Designing a nanobody against an EthD domain-containing protein

The target is an EthD domain-containing protein from Actinomycetes: MTRSVLAVLARAVPGRLEEFRRWYDEVHIPELRSRYPEIVEVERHDVAKPTVDGVPEADGAPPGPDSVAIYLVEGSASDLWSRMSTDRTLSTSKAFDYSSVRVICGSG

The starting nanobody binder, numbered sequentially along its chain: QVQLQESGGGLVQPGGSLRLSCTASESVSSIQAMGWYRQISGKERELVARIDIALDKIDYSDSVKGRFTITRDNTKNTVYLQMNSLKRGDTAVYYCNAGIWTSKRWRQIWGQGTQVTVSS

Here is the predicted structure of the unmutated complex.
Amino acid sequence: MTRSVLAVLARAVPGRLEEFRRWYDEVHIPELRSRYPEIVEVERHDVAKPTVDGVPEADGAPPGPDSVAIYLVEGSASDLWSRMSTDRTLSTSKAFDYSSVRVICGSG
Amino acid sequence: QVQLQESGGGLVQPGGSLRLSCTASESVSSIQAMGWYRQISGKERELVARIDIALDKIDYSDSVKGRFTITRDNTKNTVYLQMNSLKRGDTAVYYCNAGIWTSKRWRQIWGQGTQVTVSS
Repeated sequence: MTRSVLAVLARAVPGRLEEFRRWYDEVHIPELRSRYPEIVEVERHDVAKPTVDGVPEADGAPPGPDSVAIYLVEGSASDLWSRMSTDRTLSTSKAFDYSSVRVICGSG
Repeated sequence: QVQLQESGGGLVQPGGSLRLSCTASESVSSIQAMGWYRQISGKERELVARIDIALDKIDYSDSVKGRFTITRDNTKNTVYLQMNSLKRGDTAVYYCNAGIWTSKRWRQIWGQGTQVTVSS
């Protein structure tokens, strides 16, 4: 009945960006959509890192994400995240920097 | 655009059998899963059976396990649902569903639905 949005921002381990992308798309998303029927749709986007006049961000800025995955959720996005983040049946990847994860839950 | 064509529904007595089929309108390597959901009148749509090609597994709901069998024709983008030992509680609209992965987007498409009625 109620639709919500879960956005997951994450970064690859340095040097393993292509491995991260393939694993996310070919393993992680299929496992999530199979495990969690409340996931209606998924989009994943590679993050572009804009610069000012071709100059990178100033020294000391924390690294940004490499990826945003957007899940359209039937029900509560925060409840889904709680279940996903503790689910030991999901595969893991050495290319995924788990300390980088940030989530945004949008509700209607 | 991929479309799903369903067939095989109808009226049957308790204990009888029906076979549903669902064909994707074109050969699409992006199909990750195909299966059947049903909507019993007054209830939300529920999974019946699914072949997950990407994960190489088959799922059944507990209510149909042992009575229904899903199979796939690898050459025709077609799945079949063999429904045996039908009960009055199986009366529902049955919808084919396919999960499609294209350009980093997973989405679902649905058939139009076919009525299965189990009644004496």

All structures and binding effects here are model predictions, and experiments might show otherwise.

Round 1. Problem: After p.Arg105Tyr in CDR3, how well does the binder bind? Solution: Far less well, the model predicts. Arg105 forms salt bridges with target Glu41 and Glu43, whereas the tyrosine variant has no reliable placement. A bulky neutral ring may fit poorly against this acidic strand. The starting design remains the incumbent.

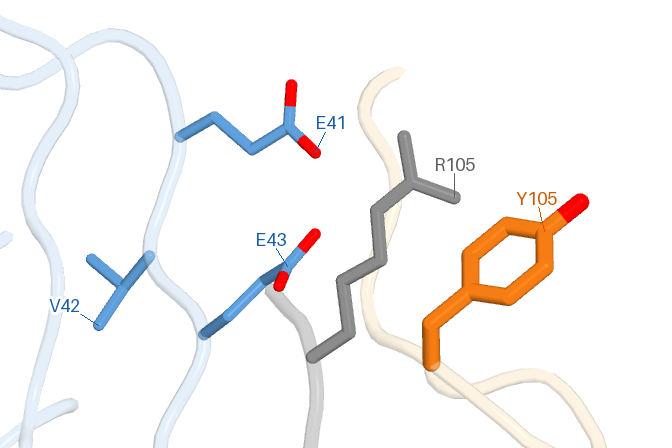
p.Arg105Tyr overlaid on the earlier pose, with the old side chain gray, the new one orange, and target Glu41, Val42 and Glu43 blue. Each close-up shows one of several predicted models, with close polar atoms joined by dashes; the text follows the consensus of the predictions, so the two can differ.

Round 2. Problem: What is your best estimate of how p.Trp101Arg in CDR3 affects binding? Solution: It strengthens it, by this prediction, and gives a new incumbent. Trp101 rests against target Asp25 and Ile29; arginine only grazes Asp25, Glu26 and Arg33, but its charge may suit the two acids. Elsewhere, binder Tyr37 gains contacts with target Ser34 and Pro37, while binder Asp52 loses its salt bridge to target Arg33.

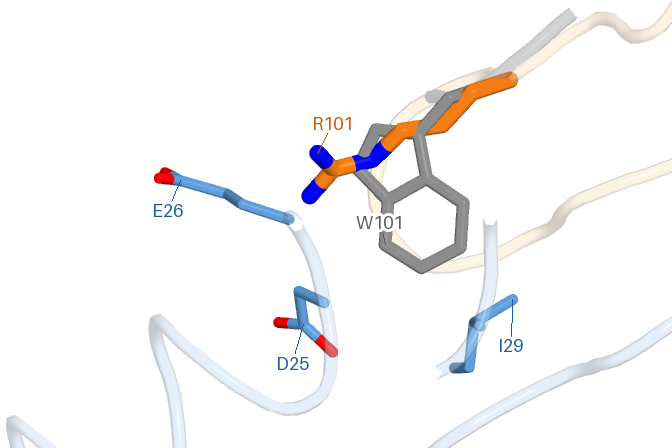
p.Trp101Arg beside target Asp25, Glu26 and Ile29.

Round 3. Problem: Consider p.Arg50Asn and p.Leu55Ala in CDR2, with p.Gly99Glu in CDR3. Do they raise, lower or preserve binding? Solution: They lower predicted binding sharply and are discarded. No dependable pose emerges. Alanine probably cannot match Leu55's packing against target Val27, Pro30 and Glu31, though the mutations near target Ser34 and Arg33 could also contribute.

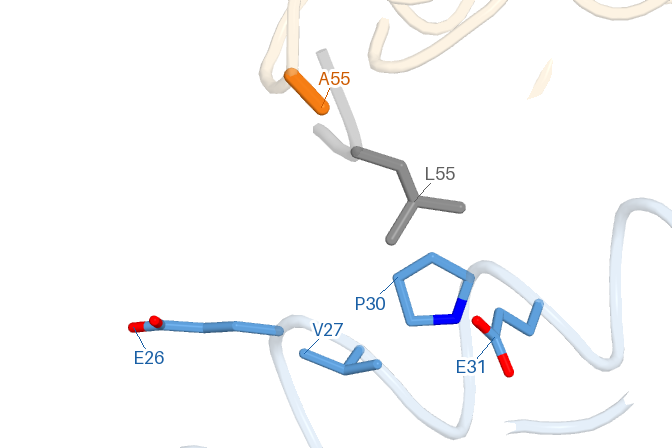
p.Leu55Ala overlaid on the earlier pose, with target Glu26, Val27, Pro30 and Glu31.

Round 4. Problem: Can you tell whether p.Arg50Lys with p.Gly99Arg improves or worsens binding? Solution: The pair worsens predicted binding, so the incumbent stays. Lys50 hydrogen-bonds to target Ser34, where arginine packed. Arg99 bonds to the backbone of target Arg33 but brings like charges together. That repulsion, and binder Tyr37's loss of its Ser34 bond and Pro37 packing, may outweigh the gains.

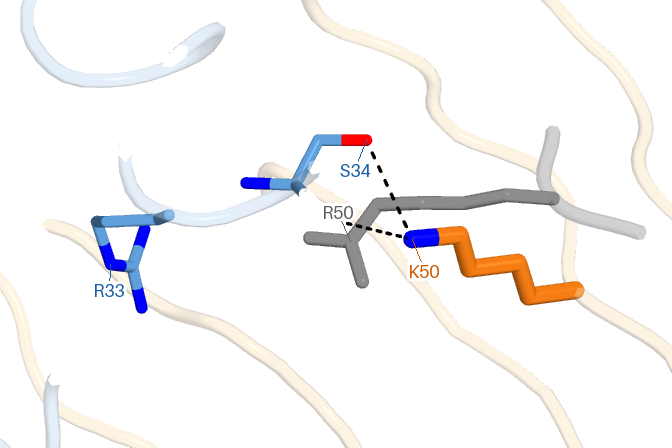
p.Arg50Lys beside target Arg33 and Ser34.

Round 5. Problem: After p.Gln108Asn in CDR3, how well does the binder bind? Solution: Probably about as well as before, and the incumbent stays. The shorter amide loses a hydrogen bond to the backbone of target Tyr36 but keeps those to Arg33, Ile39 and Val40, which apparently suffice.

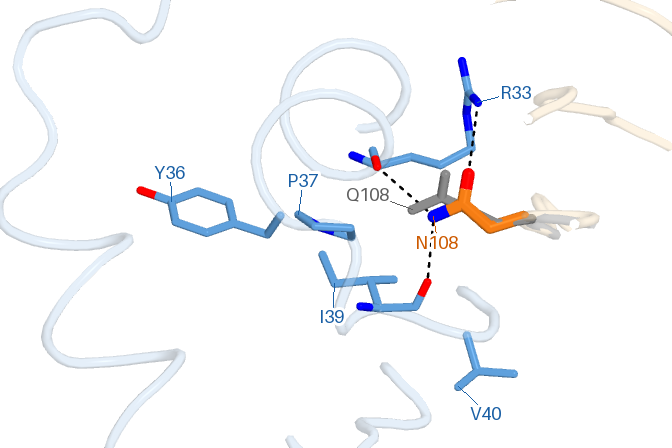
p.Gln108Asn among target Arg33, Tyr36, Pro37, Ile39 and Val40.

Round 6. Problem: Would you estimate that p.Arg101Glu with p.Arg107Lys, both in CDR3, strengthens, weakens or preserves binding? Solution: It weakens it greatly, by this estimate, and is dropped. The model cannot place the variant with confidence. Lysine conserves the charge that lies against target Glu41, so the likelier cause is Glu101, which would put an acid near target Asp25 and Glu26.

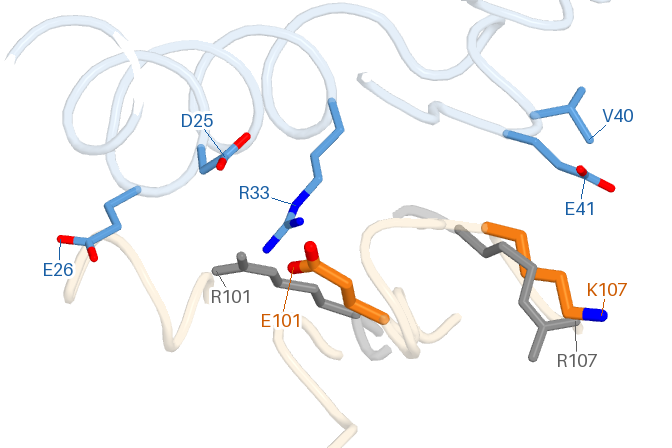
p.Arg107Lys and p.Arg101Glu with target Asp25, Glu26, Arg33, Val40 and Glu41.

Round 7. Problem: Consider p.Arg50Leu in CDR2 with p.Lys104Asn in CDR3. What happens to binding? Solution: Predicted binding rises, making this the incumbent. Leu50 removes a positive charge near target Arg33, which gains hydrogen bonds from binder Asn97 and Gln108. Asn104 gives up lysine's salt bridges to target Asp25 and Asp46, but keeps the backbone pairing with target Arg44 and adds another bond to that backbone. Both mutations plausibly ease repulsion from target arginines; their shares are unknown.

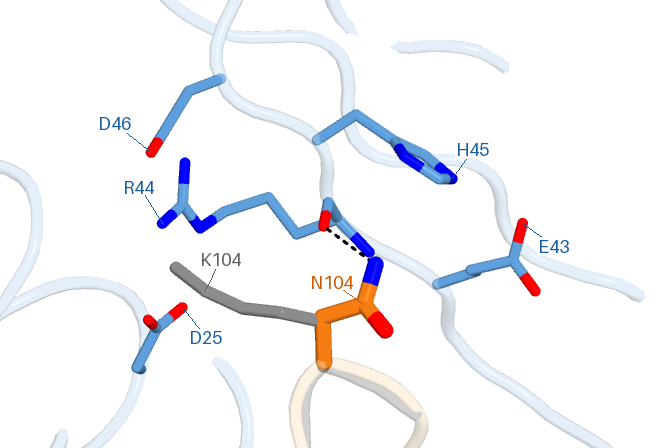
p.Lys104Asn with target Asp25, Glu43, Arg44, His45 and Asp46.

Round 8. Problem: Can you tell whether p.Arg101Phe with p.Trp106Tyr, both in CDR3, improves or worsens binding? Solution: It worsens predicted binding severely, leaving no trustworthy pose, and is discarded. In the incumbent, Arg101 now forms a salt bridge with target Asp25, and Trp106 packs against target Asp25, Ile29 and Val42. Losing the charge or shrinking the ring could each be costly.

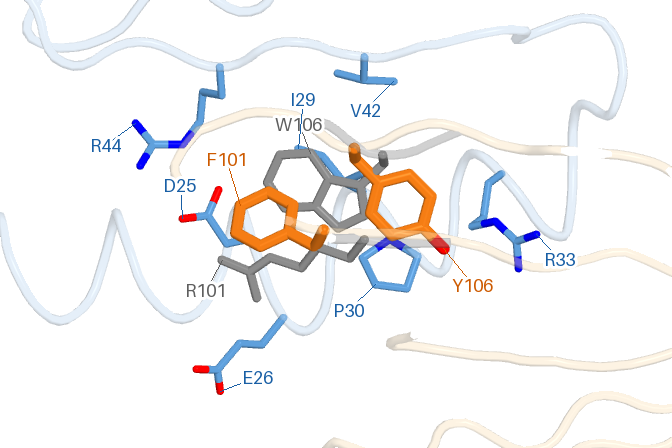
p.Trp106Tyr and p.Arg101Phe with target Asp25, Ile29, Val42 and their neighbours.

Round 9. Problem: After p.Leu50Val, p.Gly99Val and p.Arg101Ile, how well does the binder bind? Solution: Probably far less well, so the incumbent stands. The variant's placement is uncertain. Isoleucine cannot form the salt bridge to target Asp25, and valine may restrict a loop where glycine sits close to target Arg33. No mutation can be singled out.

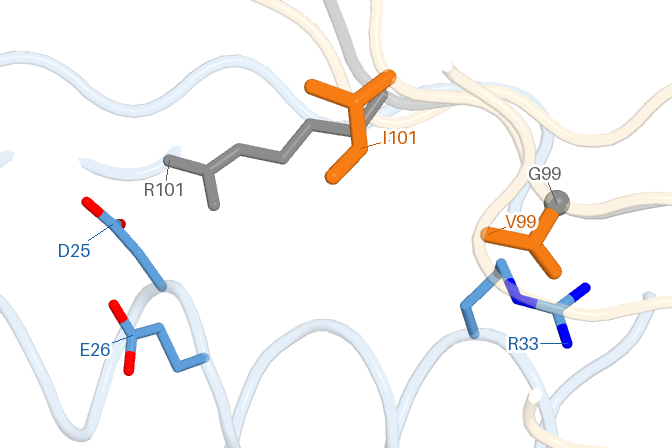
p.Arg101Ile and p.Gly99Val overlaid on the earlier pose, with target Asp25, Glu26 and Arg33.

Round 10. Problem: What is your best estimate for p.Leu50Phe, p.Leu55Gly and p.Arg107His together? Solution: Binding weakens greatly, by this estimate, and none is kept. Phe50 packs against target Ser34 and His107 still touches target Glu41, but Gly55 loses leucine's hold on the target helix. Binder Asn97 and Gln108 also lose their bonds to target Arg33. These losses plausibly dominate.

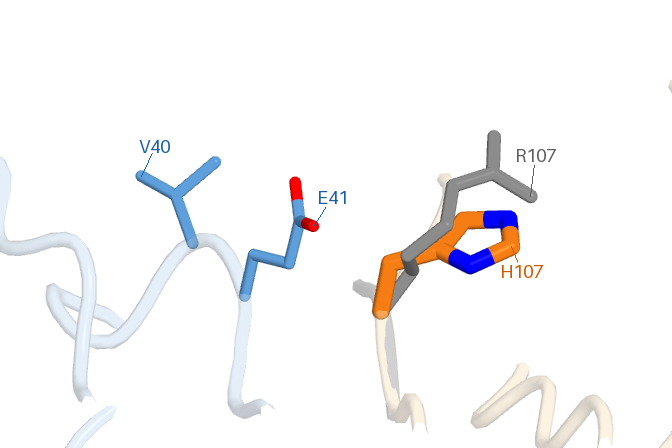
p.Arg107His beside target Val40 and Glu41.

Round 11. Problem: Consider p.Leu50Met alone. Does it raise, lower or preserve binding? Solution: It lowers predicted binding, and leucine stays. Leu50 merely brushes target Arg33 and Ser34, while methionine makes no lasting contact. So small a change in contacts does not explain the decline well.

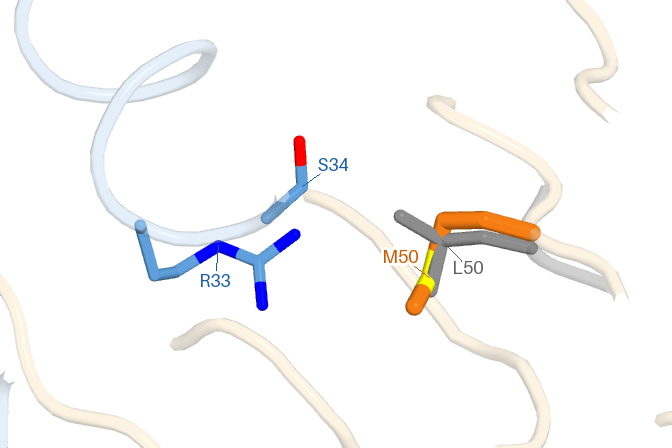
p.Leu50Met near target Arg33 and Ser34.

Round 12. Problem: Can you tell whether p.Leu55Val, p.Arg105Lys and p.Trp106Tyr improve or worsen binding? Solution: They worsen predicted binding markedly and are dropped. Lys105 forms salt bridges with target Glu41 and Glu43, but the shorter Val55 loses contact with the target. Tyr106 bonds to the backbone of target Asp25 yet no longer packs against Val42. The new polar contacts seem not to repay the lost packing.

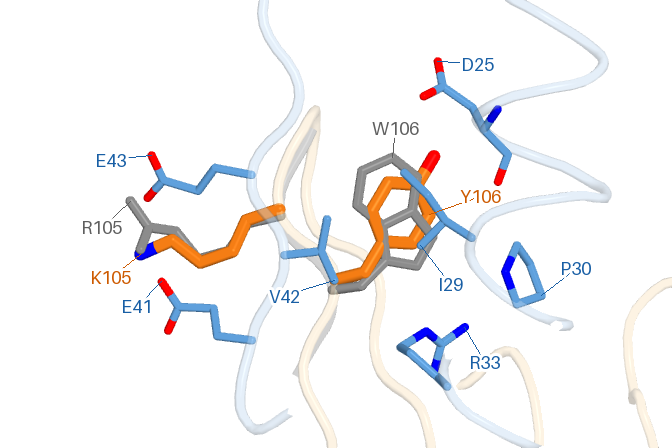
p.Trp106Tyr and p.Arg105Lys with target Asp25, Ile29, Pro30, Arg33, Glu41, Val42 and Glu43.

Round 13. Problem: After p.Leu55Phe and p.Arg105Lys, how well does the binder bind? Solution: Probably less well, so the incumbent stays. Phe55 only skims target Glu26, giving up Val27, Pro30 and Glu31. Lys105 keeps the salt bridge to target Glu41 but stops packing against Glu43. Position 55 may need leucine's shape as well as its hydrophobicity.

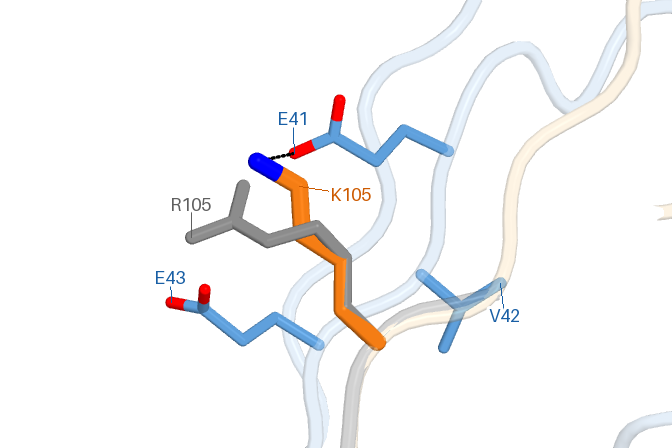
p.Arg105Lys beside target Glu41, Val42 and Glu43.

Round 14. Problem: Would you estimate that p.Ala98Gly in CDR3 strengthens, weakens or preserves binding? Solution: It preserves it, by this estimate, and the incumbent is retained. Both residues make only glancing contact with target Arg33, so the methyl group appears to contribute little.

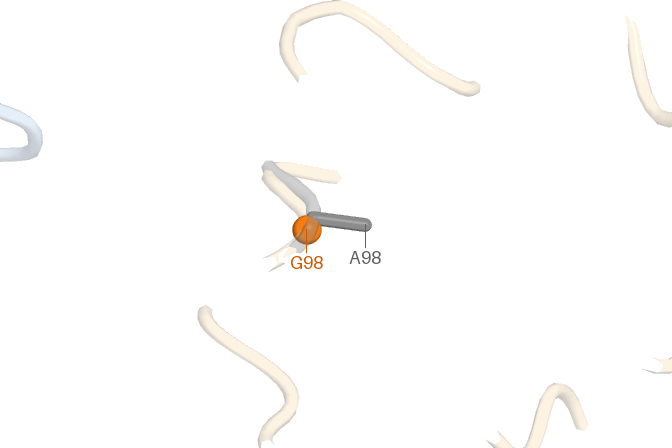
p.Ala98Gly, with no target residue close enough to be drawn.

Round 15. Problem: Consider p.Asn104Glu, p.Trp106Phe and p.Arg107Tyr, all in CDR3. What happens to binding? Solution: Predicted binding falls steeply, and all three are discarded. No convincing pose is found. These positions lie against target Arg44, Val42 and Glu41 respectively, so changing them together may disrupt the loop's fit along that strand.

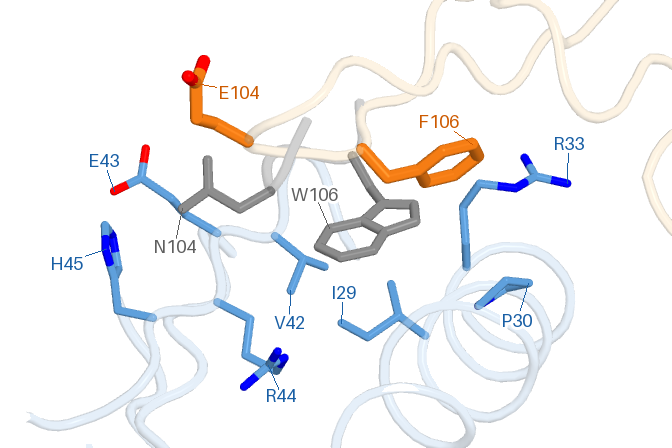
p.Trp106Phe and p.Asn104Glu overlaid on the earlier pose, with target Ile29, Val42, Arg44 and their neighbours.

Round 16. Problem: Can you tell whether p.Asn104Gln with p.Trp106Phe improves or worsens binding? Solution: It worsens predicted binding greatly and is dropped. Both backbone pairings survive, but Gln104 lacks asparagine's extra bond to target Arg44, and Phe106 packs against target Ile29 and Arg33, leaving Asp25 and Val42. Binder Arg101 also loses its salt bridge. Backbone pairing alone seems insufficient.

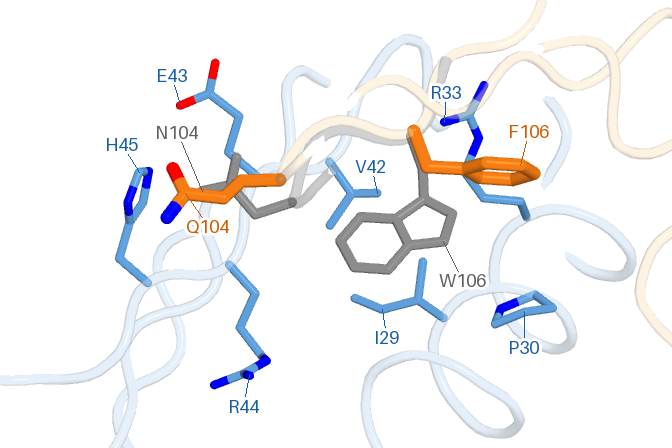
p.Trp106Phe and p.Asn104Gln with target Ile29, Val42, Arg44 and their neighbours.

Round 17. Problem: After p.Trp106Tyr and p.Gln108His, how well does the binder bind? Solution: Probably far less well, and the incumbent stands. The model settles on no reliable arrangement. Tyrosine offers less packing surface than tryptophan, and histidine's ring may not reproduce glutamine's hydrogen bonds to target Arg33, Tyr36 and Ile39.

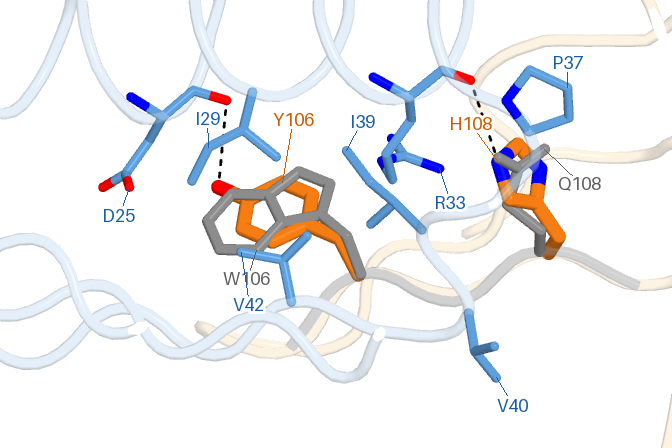
p.Trp106Tyr and p.Gln108His with target Asp25, Ile29, Arg33, Pro37, Ile39, Val40 and Val42.

Round 18. Problem: What is your best estimate for p.Asp52Gln in CDR2, with p.Ile100Val and p.Gln108Asn in CDR3? Solution: Binding strengthens, by this estimate, and all three enter the incumbent. Gln52 hydrogen-bonds to target Ser34, which aspartate scarcely reached. Neither residue at 100 makes steady target contact, and Asn108 keeps most of glutamine's bonds. Binder Trp106 adds packing against target Arg44. Since p.Gln108Asn alone looked neutral in round 5, Gln52 is a plausible contributor, though it is not isolated.

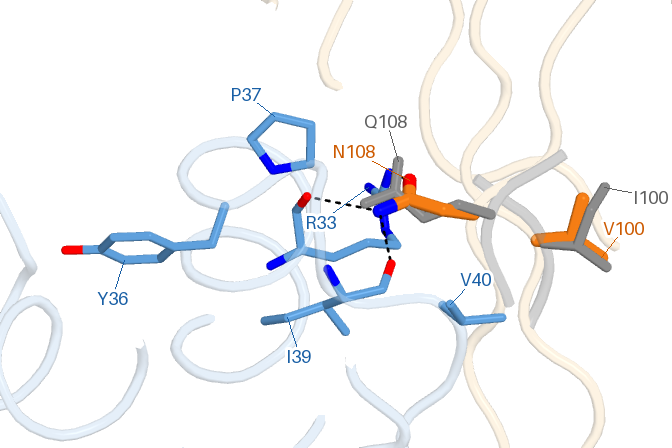
p.Gln108Asn and p.Ile100Val with target Arg33, Tyr36, Pro37, Ile39 and Val40.

Round 19. Problem: Consider p.Arg105Thr with p.Arg107Lys. Do they raise, lower or preserve binding? Solution: They preserve predicted binding, and the incumbent stays. Both residues still pack against target Glu41, although Thr105 loses Glu43. The incumbent's Arg105 no longer forms salt bridges, and its charge appears dispensable here.

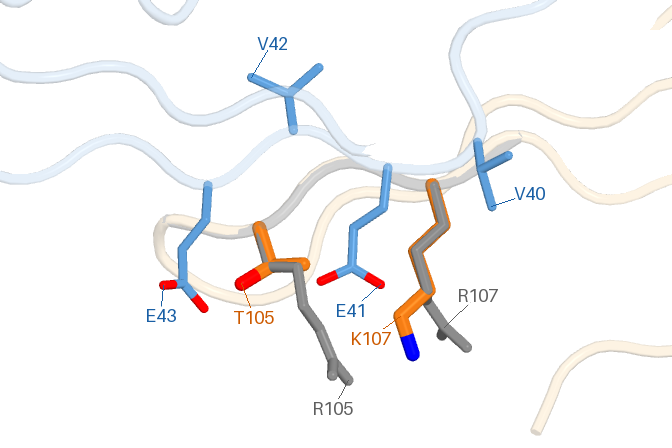
p.Arg105Thr and p.Arg107Lys beside target Val40, Glu41, Val42 and Glu43.

The best design comes from round 18 and carries p.Arg50Leu, p.Asp52Gln, p.Ile100Val, p.Trp101Arg, p.Lys104Asn and p.Gln108Asn. It is predicted to bind far better than the starting design, with a confidently modelled interface.

Its sequence is: QVQLQESGGGLVQPGGSLRLSCTASESVSSIQAMGWYRQISGKERELVALIQIALDKIDYSDSVKGRFTITRDNTKNTVYLQMNSLKRGDTAVYYCNAGVRTSNRWRNIWGQGTQVTVSS

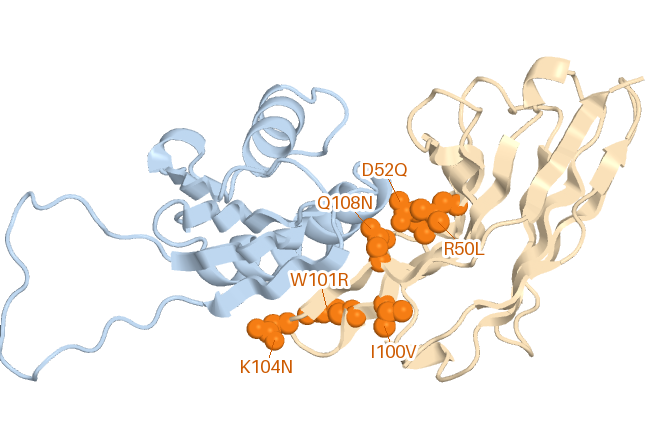
The final complex, with the target pale blue, the binder pale orange and side chains that differ from the start as orange spheres.

The predictions favor a CDR3 that pairs its backbone with target Val40, Val42 and Arg44 through binder positions 108, 106 and 104. They favor tryptophan at 106, spanning target Ile29 and Val42; asparagine at 104; an amide at 108 to bond with target Arg33; and arginine at 101 opposite target Asp25. In CDR2, they favor leucine at 55 against target Val27 and Pro30, leucine at 50, and possibly glutamine at 52 for target Ser34. Binder framework residues Tyr37 and Trp110 pack against target Pro37. Binder positions 105 and 107 tolerate threonine and lysine together.

The predictions argue against tyrosine at 105, methionine at 50, an acid at 101 and added positive charge near target Arg33. Every variant replacing binder Leu55, Gly99 or Trp106 also fares worse, though always alongside other mutations, so keeping those residues is favored without being shown to be essential.